Scientist: A histidine on a helix, with isoleucines on the neighbouring turns, marks this site on the bacterial integrase Int. The target sequence, possibly a single domain, is: MQFLMIISHDDSFRPTESLIENIHAWIVGMEQKGIRVYGNPLQPASDAVTVRIRNGEENIATGPFSDSKEQMCGYELIECKDLDEAVRLASKHPMAEAATIEVRPVWAQLAK

The starting nanobody, numbered sequentially rather than by an antibody scheme, is: EVQLVESGGGLVQAGGSLRLSCVASGIKVKGRILAWYRQPPGNERDWVATIMPQGTYYADSVKGRFTVSRDNAKNTLYLQMNSLEPEDTATYYCWDFGNSIWGQGTLVTVSS

Predicted starting complex, target first:
Amino acid sequence: MQFLMIISHDDSFRPTESLIENIHAWIVGMEQKGIRVYGNPLQPASDAVTVRIRNGEENIATGPFSDSKEQMCGYELIECKDLDEAVRLASKHPMAEAATIEVRPVWAQLAK
Amino acid sequence: EVQLVESGGGLVQAGGSLRLSCVASGIKVKGRILAWYRQPPGNERDWVATIMPQGTYYADSVKGRFTVSRDNAKNTLYLQMNSLEPEDTATYYCWDFGNSIWGQGTLVTVSS
Repeated sequence: MQFLMIISHDDSFRPTESLIENIHAWIVGMEQKGIRVYGNPLQPASDAVTVRIRNGEENIATGPFSDSKEQMCGYELIECKDLDEAVRLASKHPMAEAATIEVRPVWAQLAK
Repeated sequence: EVQLVESGGGLVQAGGSLRLSCVASGIKVKGRILAWYRQPPGNERDWVATIMPQGTYYADSVKGRFTVSRDNAKNTLYLQMNSLEPEDTATYYCWDFGNSIWGQGTLVTVSS
């Protein structure tokens, strides 16, 4: 089954060399096990553009659609047995401690 | 297809300098997270340095001696290695964070 790890942090987040090294180690380890499909960091939420169409009208705004204090900064797509395993794998990702990870199951029919 | 090809390794005396190159194809190096790793003989791969849009990060053992950089026009990642020590002897690999792709490696031997 596939799961999306949605990684978010607040404005206080500051990466350290130790965090970078540990994230890379998690990625290399998950690739070696055939679990990590791919993932990327994202540019700051201030670089986002939010797009909505309401009653045929475009509503295009600079910035993220959410006003949450935690904004998405990256993602990882993983392949593993079930949600319980996905949660265990995410809990070992260094961003689980340094920030926040949401684990979301992906529909098999939409995963290509 | 994403490929990374390292070059510039060789035999160098302690205290010397060497510049490694990693030529990318199938991706552009601009704006990506790329890293250097090294594998000393008979040991595991160790993280050396990472370049990302927000900055550069180094392992303690190389900080102040090694510099990671990129040339977007040549689609190439560099590792400038100064004040080389025998402990720097290893096969050096470049790594693409997003696709988790490794190069073939280039051997650096530092003689005492």

Colleague: That histidine is the target's His24. Every structure and outcome here is computed, and none comes from an experiment. Each design is compared with the parent, the best so far, and all replacements are in the binder.

Scientist: What does Ser100His do in CDR3?

Colleague: It is expected to reduce affinity sharply. Ser100 rests against the target's Glu31, but with histidine no reliable pose emerges. A ring may be too bulky there.

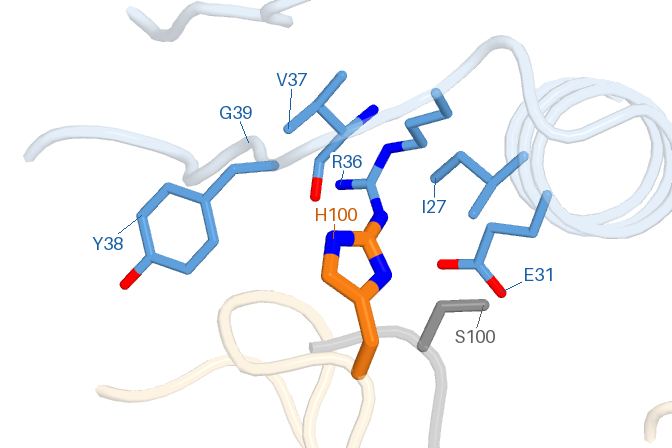
Ser100His near the target's Glu31 and Arg36, with the old side chain gray, the new one orange and target residues blue. These views use one predicted model apiece and draw its polar contacts as dashes; some don't hold up in repeat predictions, and the text doesn't count them.

Scientist: And Ile33Leu + Ala35Ile + Thr50Ser, across CDR1 and CDR2?

Colleague: A large drop in affinity is predicted. In the parent, Ile33 meets the target's Pro41, Ala35 grazes His24, and Thr50 touches Ile20 and hydrogen-bonds to His24. Reshaping all three leaves the pose uncertain, and no single replacement can be blamed.

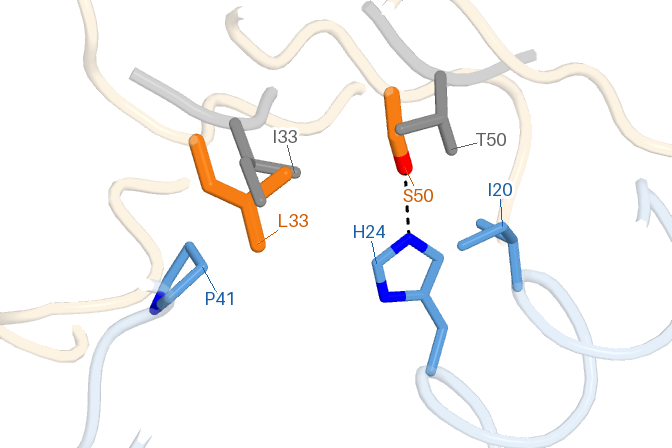
Ile33Leu and Thr50Ser with the target's Ile20, His24 and Pro41.

Scientist: What about Tyr58Lys in CDR2?

Colleague: It is expected to reduce affinity. Tyr58 hydrogen-bonds to the target's Glu17 through its backbone, which lysine could also do, yet the design has no dependable pose. The contacts don't explain this.

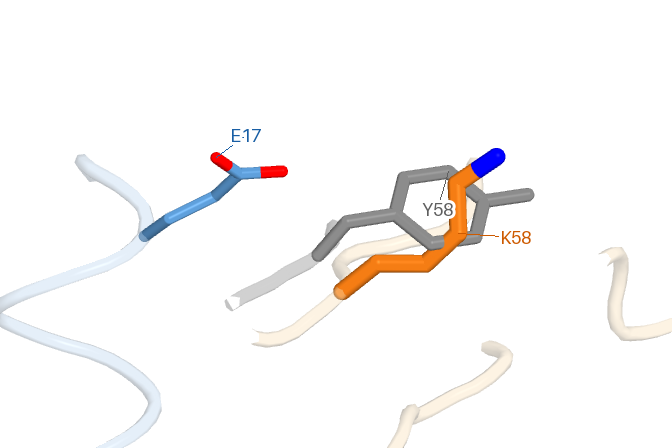
Tyr58Lys beside the target's Glu17.

Scientist: How does Tyr57Trp + Tyr58Phe + Ser100Ile fare?

Colleague: Predicted affinity falls. The parent's tyrosines meet the target's Glu17, with Tyr57 also covering Ile20, while Ser100 lies against Glu31. The new design cannot be placed with confidence. Extra bulk at 57 or 100 might be responsible, but the effects can't be separated.

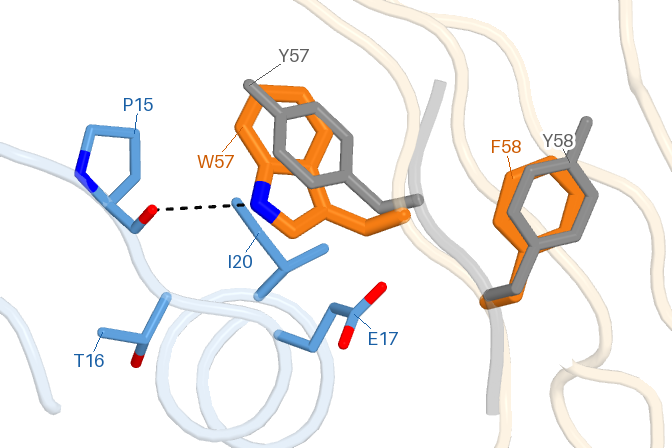
Tyr57Trp and Tyr58Phe near the target's Pro15, Glu17 and Ile20.

Scientist: What happens with Asn99Arg in CDR3?

Colleague: This one is expected to enhance affinity, and it becomes the parent. Asn99 only brushes the target's Glu31 and Arg36, whereas arginine lies against Tyr38. Its long chain and flat, charged tip suit an aromatic ring, which plausibly explains the gain.

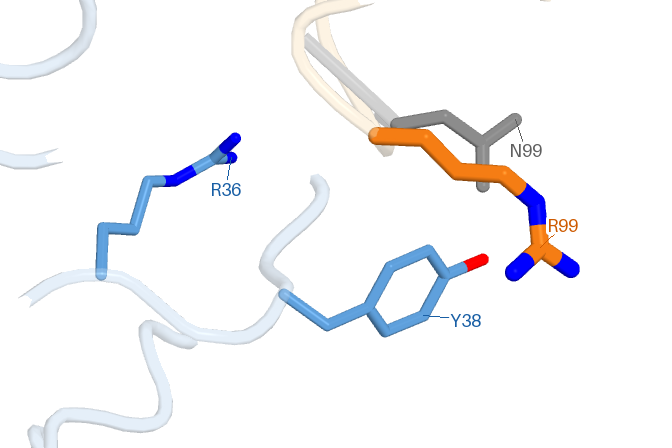
Asn99Arg with the target's Arg36 and Tyr38.

Scientist: And Phe97Val, in the same loop?

Colleague: Expected affinity is about the same, so the parent stays. Phe97 touches the target's Ile23, His24, Ile27, Asn40 and Pro41. Valine keeps only His24 and the backbone hydrogen bond to Arg36. Elsewhere, the binder's Lys63 settles against Glu17 and Ser100 hydrogen-bonds to Glu31, while Arg99 loses Tyr38 and Trp102 loses Val28. These shifts may offset one another.

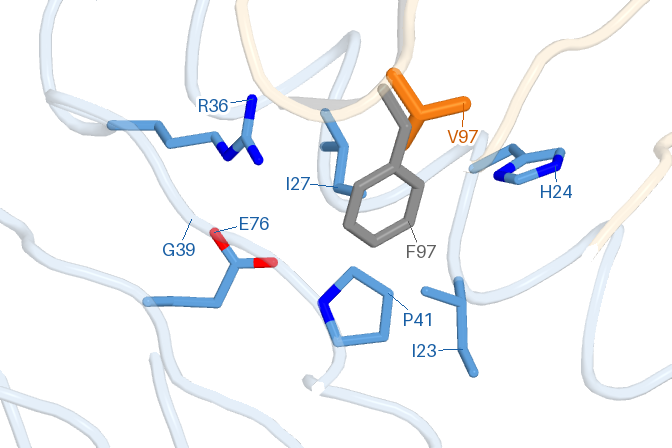
Phe97Val among the target's Ile23, His24, Ile27, Arg36 and Pro41.

Scientist: What does Ile33Thr do in CDR1?

Colleague: The prediction is enhanced affinity, so Thr33 is carried forward with Arg99. Isoleucine presses against the target's Pro41. Threonine hardly reaches it, and the binder's Met52 makes contact with that proline. The smaller side chain may let the surfaces settle together better.

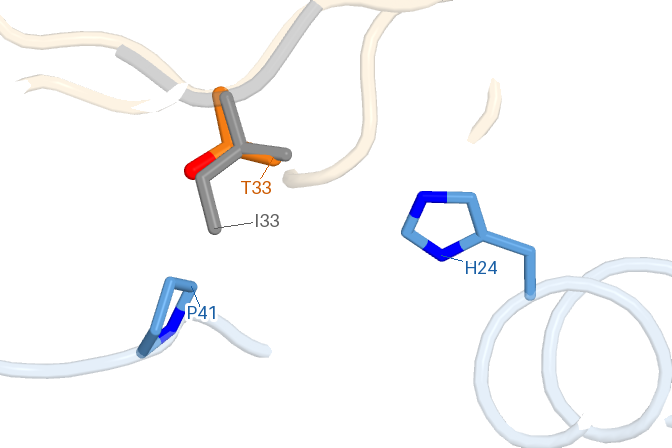
Ile33Thr near the target's His24 and Pro41.

Scientist: How about Gly98His in CDR3?

Colleague: Affinity is expected to fall steeply. Gly98 uses its backbone to hydrogen-bond with the target's Arg36 and the backbone of Gly39. Histidine keeps those bonds, touches Tyr38 and Asn40, and adds hydrogen bonds to Gly39 and Asn40, so the contacts don't account for the loss. Perhaps the loop needs a backbone shape that glycine adopts most easily.

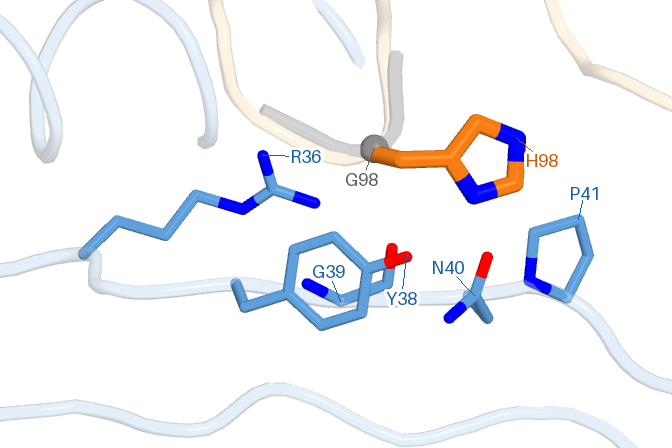
Gly98His beside the target's Arg36, Tyr38, Gly39 and Asn40.

Scientist: Back in CDR1, what about Thr33Phe?

Colleague: It is expected to reduce affinity greatly. The ring makes fuller contact with the target's Pro41 than threonine does, and the binder's Lys63 gains contact with Glu17. However, Met52 loses Pro41, and both Trp95 and Trp102 lose Val28. Bulk here seems to disturb the wider fit, consistent with threonine outperforming isoleucine.

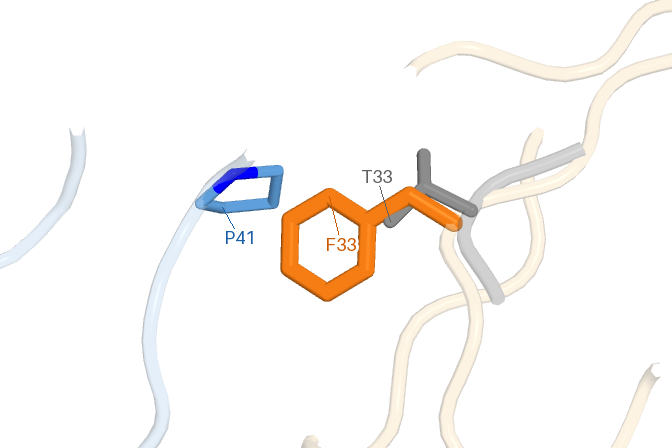
Thr33Phe against the target's Pro41.

Scientist: And Phe97Leu?

Colleague: Predicted affinity hardly moves, and phenylalanine stays. Leucine retains the target's Ile27 and the backbone bond to Arg36, but gives up His24, Gly39, Asn40 and Pro41. As with valine, the ring's broad coverage appears dispensable.

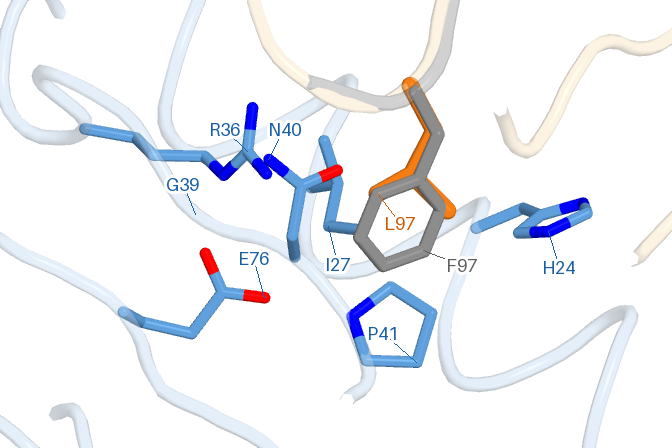
Phe97Leu among the target's His24, Ile27, Arg36 and Pro41.

Scientist: What comes of Ser100Gly?

Colleague: No real change in affinity is expected, so serine remains. Its contact with the target's Glu31 gives way to a hydrogen bond from the glycine backbone. Given the histidine result, smallness may matter more here than the hydroxyl.

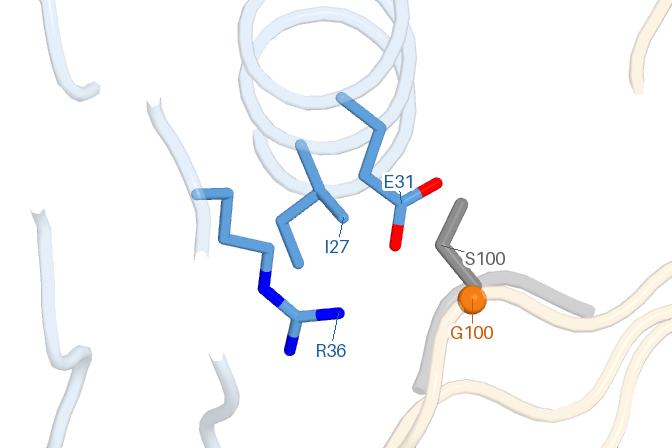
Ser100Gly near the target's Ile27, Glu31 and Arg36.

Scientist: What about Arg32Lys + Thr50Ala + Tyr57Phe, in CDR1 and CDR2?

Colleague: Together they are expected to reduce affinity substantially. Lys32 loses arginine's faint contact with the target's Tyr38. Ala50 only skims Ile20 and His24 and lacks threonine's hydrogen bond, although the binder's Trp47 now bonds to His24. Phe57 keeps Glu17 and Ile20 and adds Pro15. Losing Thr50 is a plausible cause, but no design tests that alone.

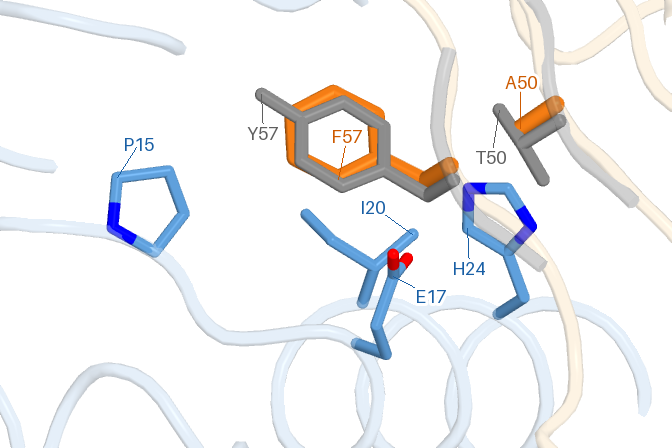
Tyr57Phe and Thr50Ala with the target's Pro15, Glu17, Ile20 and His24.

Scientist: How does Arg99Pro do?

Colleague: Much weaker binding is predicted. Proline still touches the target's Tyr38, so that contact alone isn't enough. It lacks arginine's charge, and unlike arginine or asparagine it locks the backbone and has no amide hydrogen, which may strain CDR3.

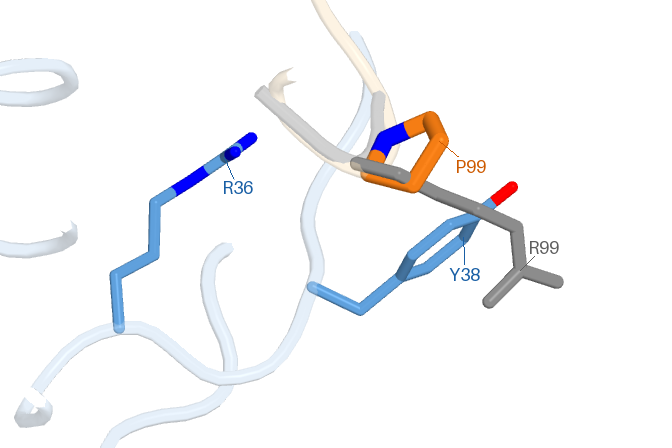
Arg99Pro with the target's Arg36 and Tyr38.

Scientist: And Thr56His in CDR2?

Colleague: It leaves expected affinity essentially unchanged and isn't kept. Either residue makes only glancing contact with the target's Glu17, so this position probably lies too far out to matter much.

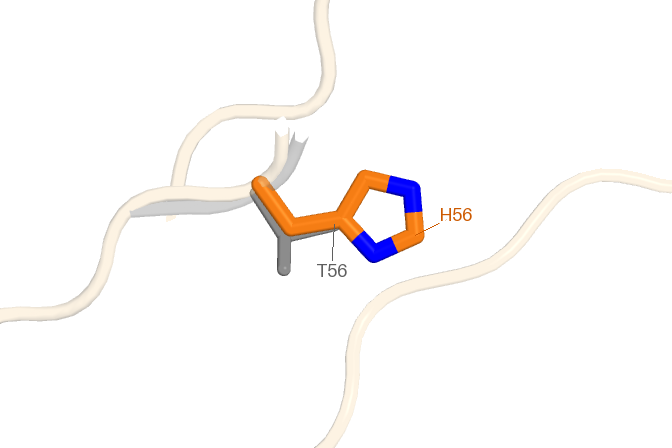
Thr56His, with no target residue close enough to be drawn.

Scientist: What follows from Tyr58Gln + Gly98Ser + Ser100Arg?

Colleague: A severe loss of affinity is expected. The parent has backbone bonds from Tyr58 to the target's Glu17 and from Gly98 to Arg36 and Gly39, plus Ser100 against Glu31. This design has no trustworthy pose. Each position has also fared poorly with a different single replacement, so any could contribute.

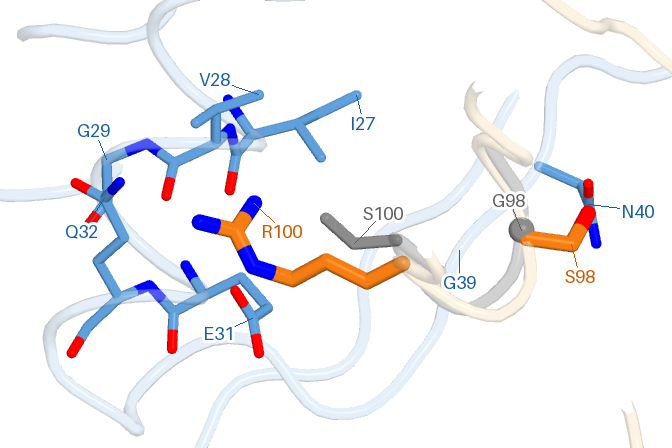
Gly98Ser and Ser100Arg, laid onto the parent's pose, near the target's Ile27, Glu31, Gly39 and Asn40.

Scientist: And Arg32Asn + Pro53Ala + Phe97Tyr, one in each CDR?

Colleague: The combination is expected to enhance affinity and becomes the parent. Asn32 gives up arginine's light touch on the target's Tyr38, and position 53 has no lasting target contact before or after. Tyr97 keeps phenylalanine's contacts and adds a hydrogen bond to Glu76. A hydroxyl suits that carboxylate and could explain the gain, though the replacement isn't tested alone.

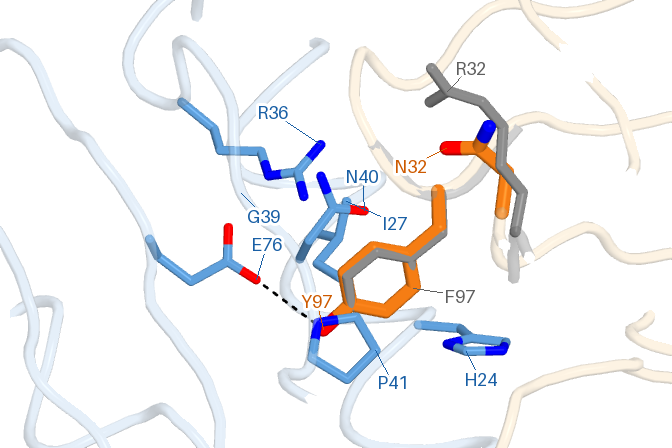
Phe97Tyr and Arg32Asn with the target's His24, Ile27, Pro41 and Glu76.

Scientist: Which design is best overall?

Colleague: That one, carrying Arg32Asn + Ile33Thr + Pro53Ala + Phe97Tyr + Asn99Arg. Its predicted affinity is far above the starting design's, and its interface is modelled with confidence. Its sequence is: EVQLVESGGGLVQAGGSLRLSCVASGIKVKGNTLAWYRQPPGNERDWVATIMAQGTYYADSVKGRFTVSRDNAKNTLYLQMNSLEPEDTATYYCWDYGRSIWGQGTLVTVSS

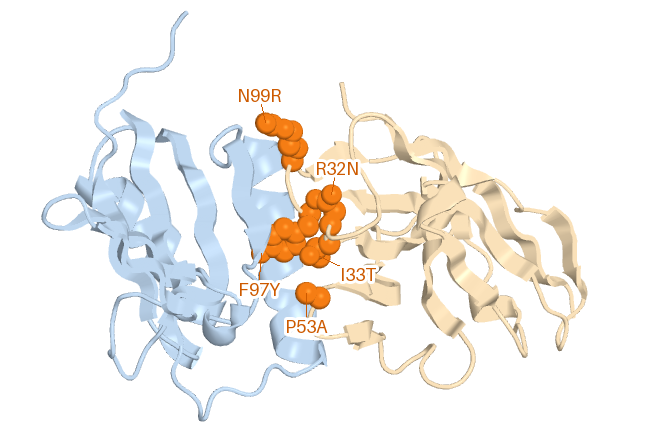
The final complex, with the target pale blue, the binder pale orange and side chains that differ from the start as orange spheres.

Scientist: So what does this target want from a binder?

Colleague: The predictions favor aromatic cover along its helix. The binder's Trp47 and Tyr57 meet Glu17 and reach Glu21 and Ile20 respectively, Trp95 spans His24, Ile27 and Val28, and Trp102 also meets Val28. Polar partners complete that face, with Thr50 hydrogen-bonding to His24 and Lys63 forming a salt bridge with Glu17. Of these binder positions, only 50 and 57 are varied, and never alone.

In CDR3, they favor glycine at 98 for backbone bonds to the target's Arg36 and Gly39, arginine at 99 against Tyr38, and a small residue at 100 beside Glu31. Position 97 tolerates smaller hydrophobic side chains, while the best design has tyrosine reaching Glu76. In CDR1, a small threonine at 33 suits the target's Pro41.

They argue against bulk at 33, 98 or 100, proline at 99, and replacing Tyr58. Extra contacts alone are no guarantee of stronger predicted binding.